The target is a paired amphipathic helix protein from Schizophyllaceae, possibly a single domain of it: MDQRAAHTSRDESTSSRGPPPTPPLGTDLDVSDALSYLDTVKACFRDRPEVYREFLDAMKDLKNQSIDIRQCVDRVVELFRGYPDLIVGFNVFLPRGSILDPNTFAVVRLPGS

The starting binder is a nanobody, numbered sequentially along its chain: QVQLQESGGGLVQAGGSLRLSCAASGSSLRIPFAGWYRQAPGKQRELVAVINSREIVYADSVKGRFTISRDNAKNTVYLQMDSLRPEDTAVYYCNALLVRLAWRAYWGQGTQVTVSS

Co-folded model of the target and the binder:
Amino acid sequence: MDQRAAHTSRDESTSSRGPPPTPPLGTDLDVSDALSYLDTVKACFRDRPEVYREFLDAMKDLKNQSIDIRQCVDRVVELFRGYPDLIVGFNVFLPRGSILDPNTFAVVRLPGS
Amino acid sequence: QVQLQESGGGLVQAGGSLRLSCAASGSSLRIPFAGWYRQAPGKQRELVAVINSREIVYADSVKGRFTISRDNAKNTVYLQMDSLRPEDTAVYYCNALLVRLAWRAYWGQGTQVTVSS
Repeated sequence: MDQRAAHTSRDESTSSRGPPPTPPLGTDLDVSDALSYLDTVKACFRDRPEVYREFLDAMKDLKNQSIDIRQCVDRVVELFRGYPDLIVGFNVFLPRGSILDPNTFAVVRLPGS
Repeated sequence: QVQLQESGGGLVQAGGSLRLSCAASGSSLRIPFAGWYRQAPGKQRELVAVINSREIVYADSVKGRFTISRDNAKNTVYLQMDSLRPEDTAVYYCNALLVRLAWRAYWGQGTQVTVSS
């Protein structure tokens, strides 16, 4: 077991730096999944905290519409190079009809509901 | 420790049905994202269906014939395939994002579906 009991008092800060990110526009995001994913990203890049900060910046830029979904996913895929679990996990933040393909790591927009 | 076990493939006549299952082992497990993909010989792997907390999405070629579903109590994702056609012949792969202590994405080993005319 290499989990350091992040659910106890030993984990003096379970929140990400700053306020929790707001879900992207037009999503019904499960807040507990979003927080769990962010905690995982932060823990994964503890030795390189700039990666977590740049990830939060990409999400902020998407929310502010400074970049589009494809640009955001491209930045996330590059930031998380070598961490395919985190790349696929980003799907939970994408709006309806956009899928990050776990095979190619490209955004696929499918017609439909 | 955690594995995806696919089952339900086989040989079926055109117009027939198959149900694919993708079972994840583990306790206290959630599946925020799962999907079925297929690869025919000489072709790239393509999306068939995806299910997540917000929506279910199908490839146009299978819409109306295939149904993806999930049983969270059994940690299992299903693909019900009806009105099968020879062009549905492929190896079908399950992909799932599993959350227990960490977020991990897995691919199944694939199950062959062969639809004869």

All structures and binding effects described here come from computation, not from measurement.

What does Arg54Leu/Leu97Tyr do to the starting nanobody? Arg54, in CDR2, hydrogen-bonds to the target's backbone at Asn91, Val92 and Leu94 and also contacts its Asp28 and Arg96. Leu97, in CDR3, rests on target Val88 and Gly89.

The variant ranks far worse, and no reliable binding pose emerges. Leucine cannot supply arginine's side-chain hydrogen bonds, and tyrosine may crowd the target helix, so either mutation could be responsible.

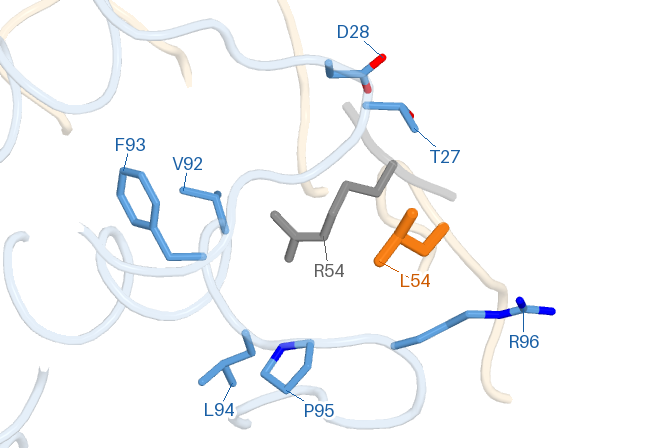
Arg54Leu near target Asp28, Val92, Leu94 and Arg96, with the old side chain gray, the new one orange and target residues blue. Each close-up shows one of several predicted models, with close polar atoms joined by dashes; the text follows the consensus of the predictions, so the two can differ.

How does Phe33Ile/Glu55Asp compare with the incumbent, still the starting design? Phe33 of CDR1 lies against target Asn91 and Ile99, while Glu55 of CDR2 meets target Arg96 and hydrogen-bonds to the Gly97 backbone.

The ranking hardly moves, and the pair is not kept. Ile33 retains only the Asn91 contact, and Asp55 preserves the hydrogen bond while touching target Leu110. Both smaller residues seem tolerable, though their effects could cancel.

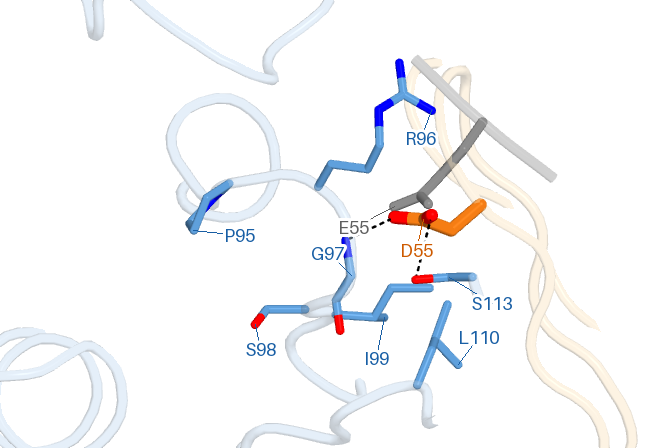
Glu55Asp beside target Arg96, Gly97 and Leu110.

What follows from Arg104Phe, at a CDR3 position that only grazes target Asp85?

Predicted binding is essentially unchanged, so the incumbent stays. The ring settles against Asp85, but a carboxylate probably offers little to a hydrophobic partner.

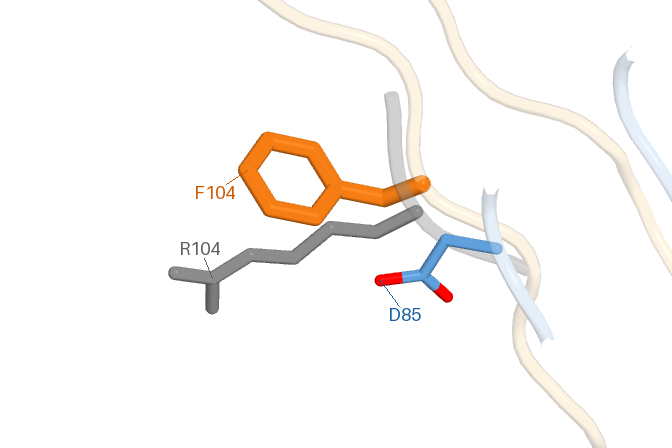
Arg104Phe next to target Asp85.

How does Ser53Lys/Leu97Asp fare? Ser53 of CDR2 makes marginal contact with target Asp28, and Leu97 covers target Val88 and Gly89.

The pair is expected to hurt badly and is discarded. Without a dependable pose, new contacts cannot be assigned. A short, charged side chain against Val88 may be costly, but this round cannot separate its effect from the lysine's.

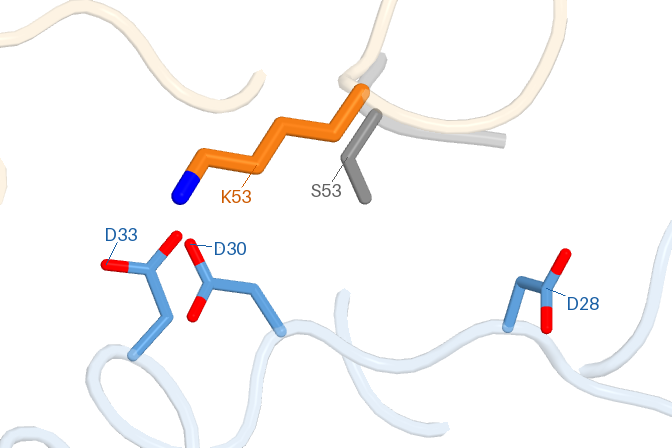
Ser53Lys laid onto the earlier design's pose, near target Asp28, Asp30 and Asp33.

What is the effect of Trp103His in CDR3? The tryptophan spans target Asp33, Ser36, Tyr37, Thr40, Gly89 and Val92, with a hydrogen bond to Ser36.

This mutation is predicted to destabilize the complex severely, leaving no trustworthy pose, and Trp103 stays. Histidine is probably too small and polar to bridge these two helical stretches as the indole does.

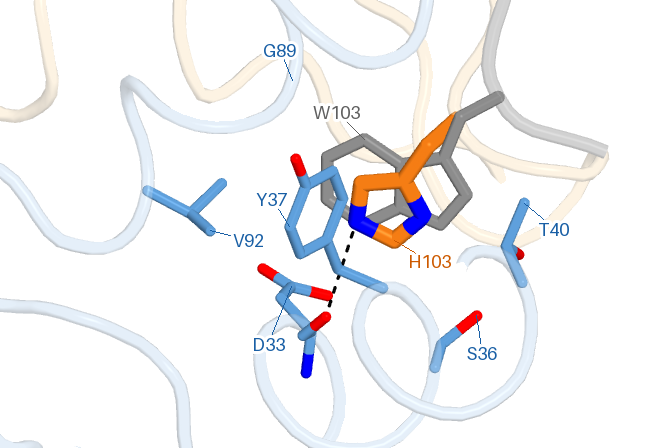
Trp103His among target Asp33, Ser36, Tyr37, Thr40, Gly89 and Val92.

What happens with Val57Ile, which enlarges a CDR2 residue lying on target Leu110?

It ranks about level with the incumbent and is not adopted. Ile57 touches target Ile99 instead, apparently exchanging one hydrophobic contact for a comparable one.

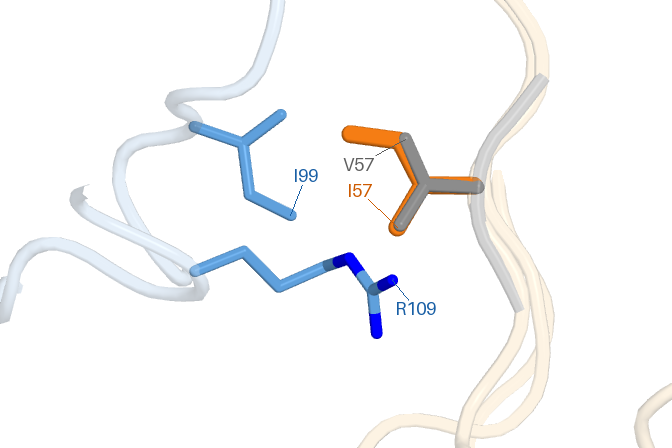
Val57Ile near target Ile99 and Arg109, with the old binder laid onto the new pose.

And what of the same substitution elsewhere in CDR2, Val50Ile, where the valine only just reaches target Ile99?

The modelled interface improves, and this variant becomes the incumbent. Ile50 packs against Ile99, suggesting that the extra carbon fills a hydrophobic gap. The binder's framework Tyr37 also leaves target Pro102 to hydrogen-bond with Asp101 and touch Asn103.

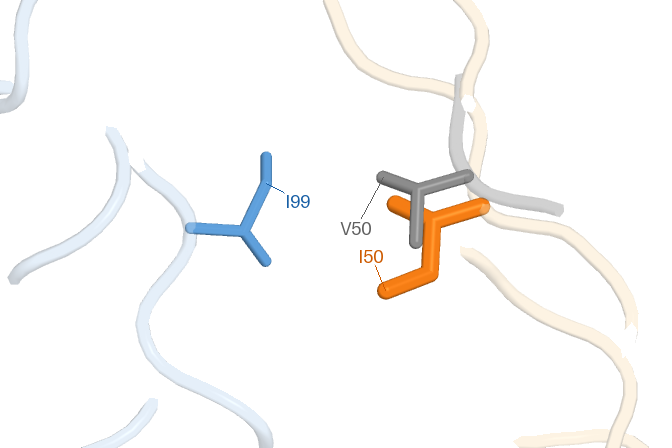
Val50Ile beside target Ile99.

What does Ala105Leu do in CDR3? The alanine touches target Val88, and its backbone hydrogen-bonds to target Asp85.

The variant is predicted to bind more tightly, so Leu105 joins Ile50. Leucine spreads over target Pro84, Asp85 and Val88. That wider nonpolar coverage plausibly outweighs losses nearby, including the contact between binder Trp103 and target Val92.

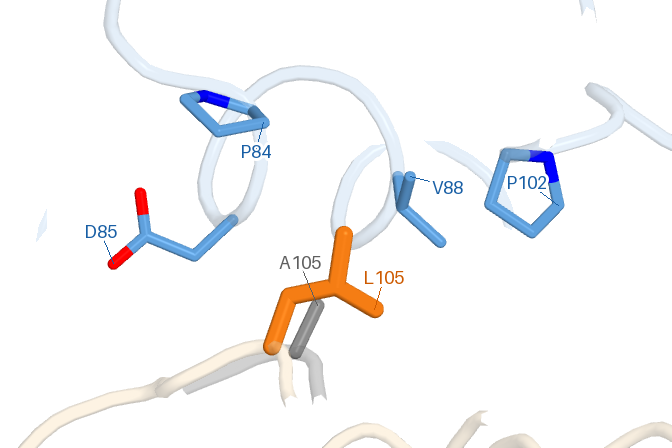
Ala105Leu with target Pro84, Asp85, Val88 and Pro102.

How does the design respond to Pro32Phe/Phe33Ile in CDR1? Pro32 merely brushes target Asp33, whereas binder Phe33 now contacts target Val88, Asn91, Ile99 and Pro102.

It ranks better, and both mutations are carried forward. Phe32 lies on target Asn91 and Val92, Ile33 keeps only Pro102, and binder Ile50 gains target Asp101 and Pro102. Moving the ring along the loop may cover the helix better. Phe33Ile appeared earlier in a neutral pair, but neither mutation has been tested alone, so the credit goes to the combination.

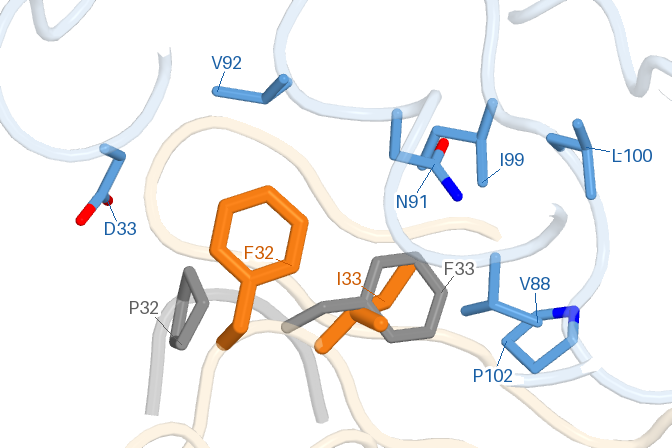
Pro32Phe/Phe33Ile near target Asp33, Asn91, Val92, Ile99 and Pro102.

What comes of Leu97Glu, given that this CDR3 leucine now sits against target Asp85 and Val88?

The modelled interface is about as good as before, and the incumbent stands. Glu97 keeps both contacts despite bringing its negative charge close to Asp85. Perhaps its methylene groups replace some of leucine's packing while the flexible tip limits repulsion.

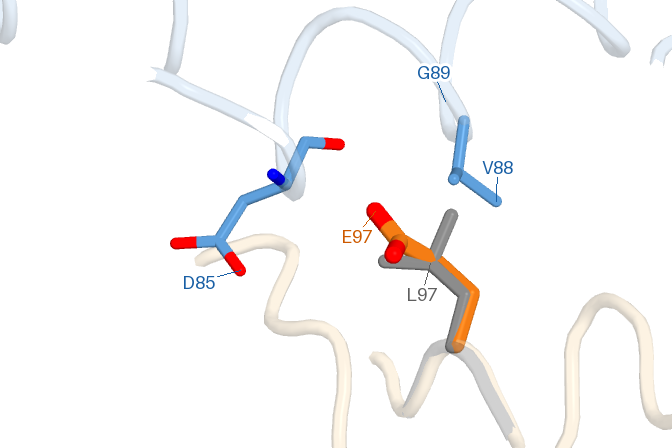
Leu97Glu near target Asp85, Val88 and Gly89, with the old binder laid onto the new pose.

Where does Ile33Tyr rank, replacing a CDR1 side chain that touches target Pro102?

Far worse than the incumbent, which keeps Ile33. Tyr33 contacts both Pro102 and target Val88, but binder Ile50 loses Pro102 and binder Tyr37 loses a hydrogen bond to the target's Asn103 backbone. Since phenylalanine was accommodated here earlier, the trouble may be the hydroxyl, or a second ring beside Phe32.

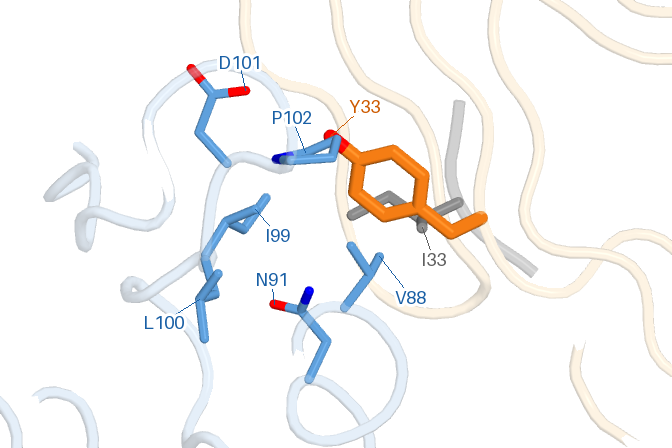
Ile33Tyr among target Val88, Asn91, Ile99 and Pro102.

How does Leu97His affect the CDR3 contact with target Asp85 and Val88?

Binding is predicted to be much weaker, and the mutation is dropped. His97 touches Val88 and hydrogen-bonds to the Asp85 backbone, yet binder Ile33 and Ile50 both lose target Pro102. A rigid polar ring may disturb its neighbours more than flexible glutamate does.

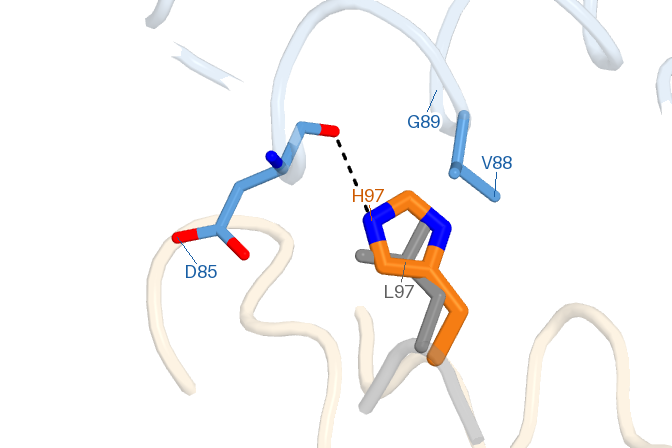
Leu97His beside target Asp85, Val88 and Gly89.

What results from Leu105Tyr? In the incumbent, this CDR3 leucine leans on target Asp85 and hydrogen-bonds to it through its backbone.

The modelled interface deteriorates, so leucine remains. Tyr105 keeps those interactions, adds target Pro84, Val88 and Pro102, and hydrogen-bonds to the Pro102 backbone. These contacts do not explain the decline, a reminder that touching more of the target need not mean fitting it better.

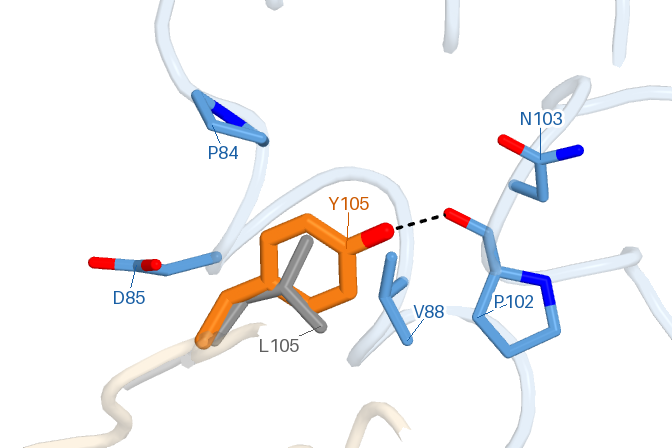
Leu105Tyr with target Pro84, Asp85, Val88 and Pro102.

What does the charge reversal Arg104Asp do, now that this CDR3 arginine forms a salt bridge with target Asp85?

It is expected neither to help nor to hurt appreciably, and is not retained. Asp104 puts like charges close together, but with phenylalanine also neutral earlier, the position seems to contribute little, possibly because water screens it.

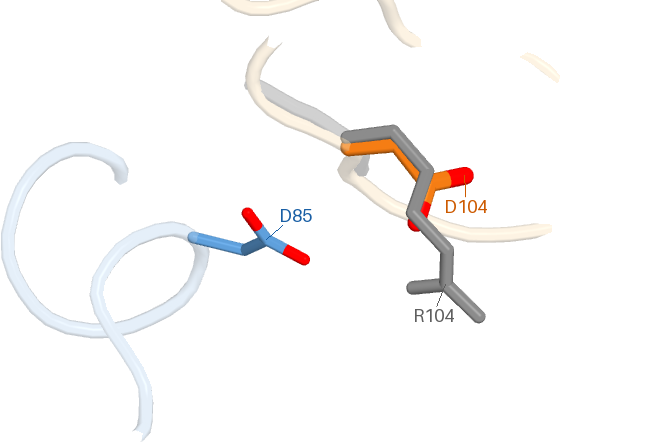
Arg104Asp next to target Asp85.

How does Glu55Tyr/Leu97Ile compare with the incumbent? Glu55 contacts target Arg96 and Leu110 and hydrogen-bonds to the Gly97 backbone, while Leu97 meets target Asp85 and Val88.

The pair is predicted to destabilize the complex greatly and is set aside. Tyr55 bonds to the target's Ser98 backbone instead and lies on Ile99 and Leu110, while Ile97 keeps leucine's partners. Losing the hold on Arg96 and Gly97 could be responsible, as could isoleucine's branching close to the backbone.

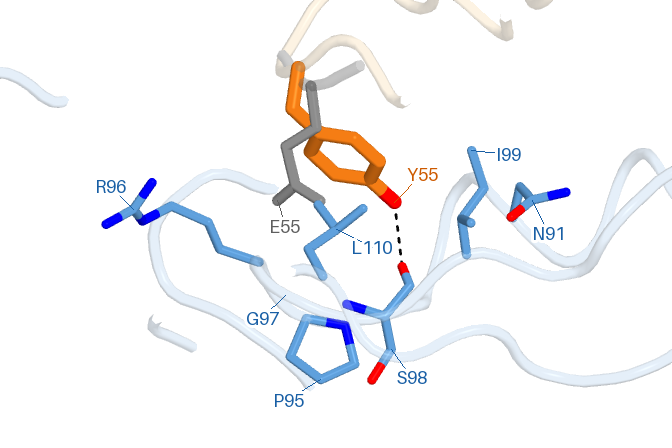
Glu55Tyr near target Arg96, Gly97, Ser98, Ile99 and Leu110.

What about Glu55Asp alone, shortening the CDR2 acid that contacts target Arg96, Gly97 and Leu110?

Predicted binding stays much the same, leaving the incumbent in place. Asp55 keeps the Gly97 hydrogen bond and the Leu110 contact, and trades Arg96 for target Ile99. Either acid appears able to serve this loop.

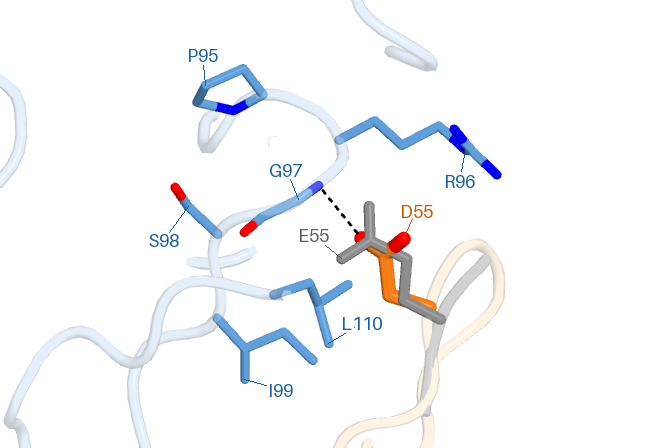
Glu55Asp beside target Arg96, Gly97, Ile99 and Leu110.

The best design overall carries Pro32Phe/Phe33Ile/Val50Ile/Ala105Leu and ranks far better than the start, with a confidently modelled interface: QVQLQESGGGLVQAGGSLRLSCAASGSSLRIFIAGWYRQAPGKQRELVAIINSREIVYADSVKGRFTISRDNAKNTVYLQMDSLRPEDTAVYYCNALLVRLAWRLYWGQGTQVTVSS

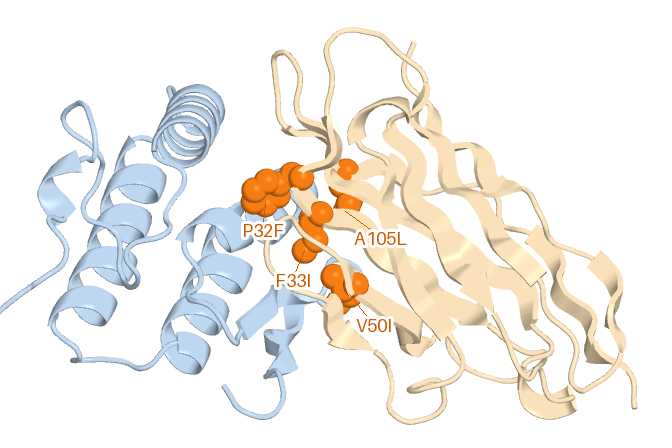
The final complex, with the target pale blue, the binder pale orange and the side chains of Pro32Phe/Phe33Ile/Val50Ile/Ala105Leu as orange spheres.

Against this target, the predictions favor nonpolar side chains of carefully matched size. On the helices, they favor tryptophan at binder position 103, bridging target Tyr37 and Gly89, and leucine at 105 beside target Asp85. In CDR1 they favor Phe32 together with Ile33, covering target Asn91, Val92 and Pro102, and in CDR2 isoleucine at 50 against target Ile99.

Polar contacts complete the modelled interface. Binder Arg54 and an acid at 55 hydrogen-bond to the backbone of the target loop from Leu94 to Gly97, and binder Tyr37 bonds to target Asp101 and Asn103. Binder Arg30 pairs with target Asp33, though neither Arg30 nor Tyr37 is tested by mutation. Position 97 accepts leucine or glutamate, 57 accepts valine or isoleucine, and 104 tolerates very different chemistries.

The predictions disfavor histidine at binder positions 97 or 103, tyrosine at 33 beside Phe32 and, less sharply, tyrosine at 105. Arg54Leu, Ser53Lys and Glu55Tyr also call for caution, although each ranks poorly in company with a mutation at 97 and none is tested alone.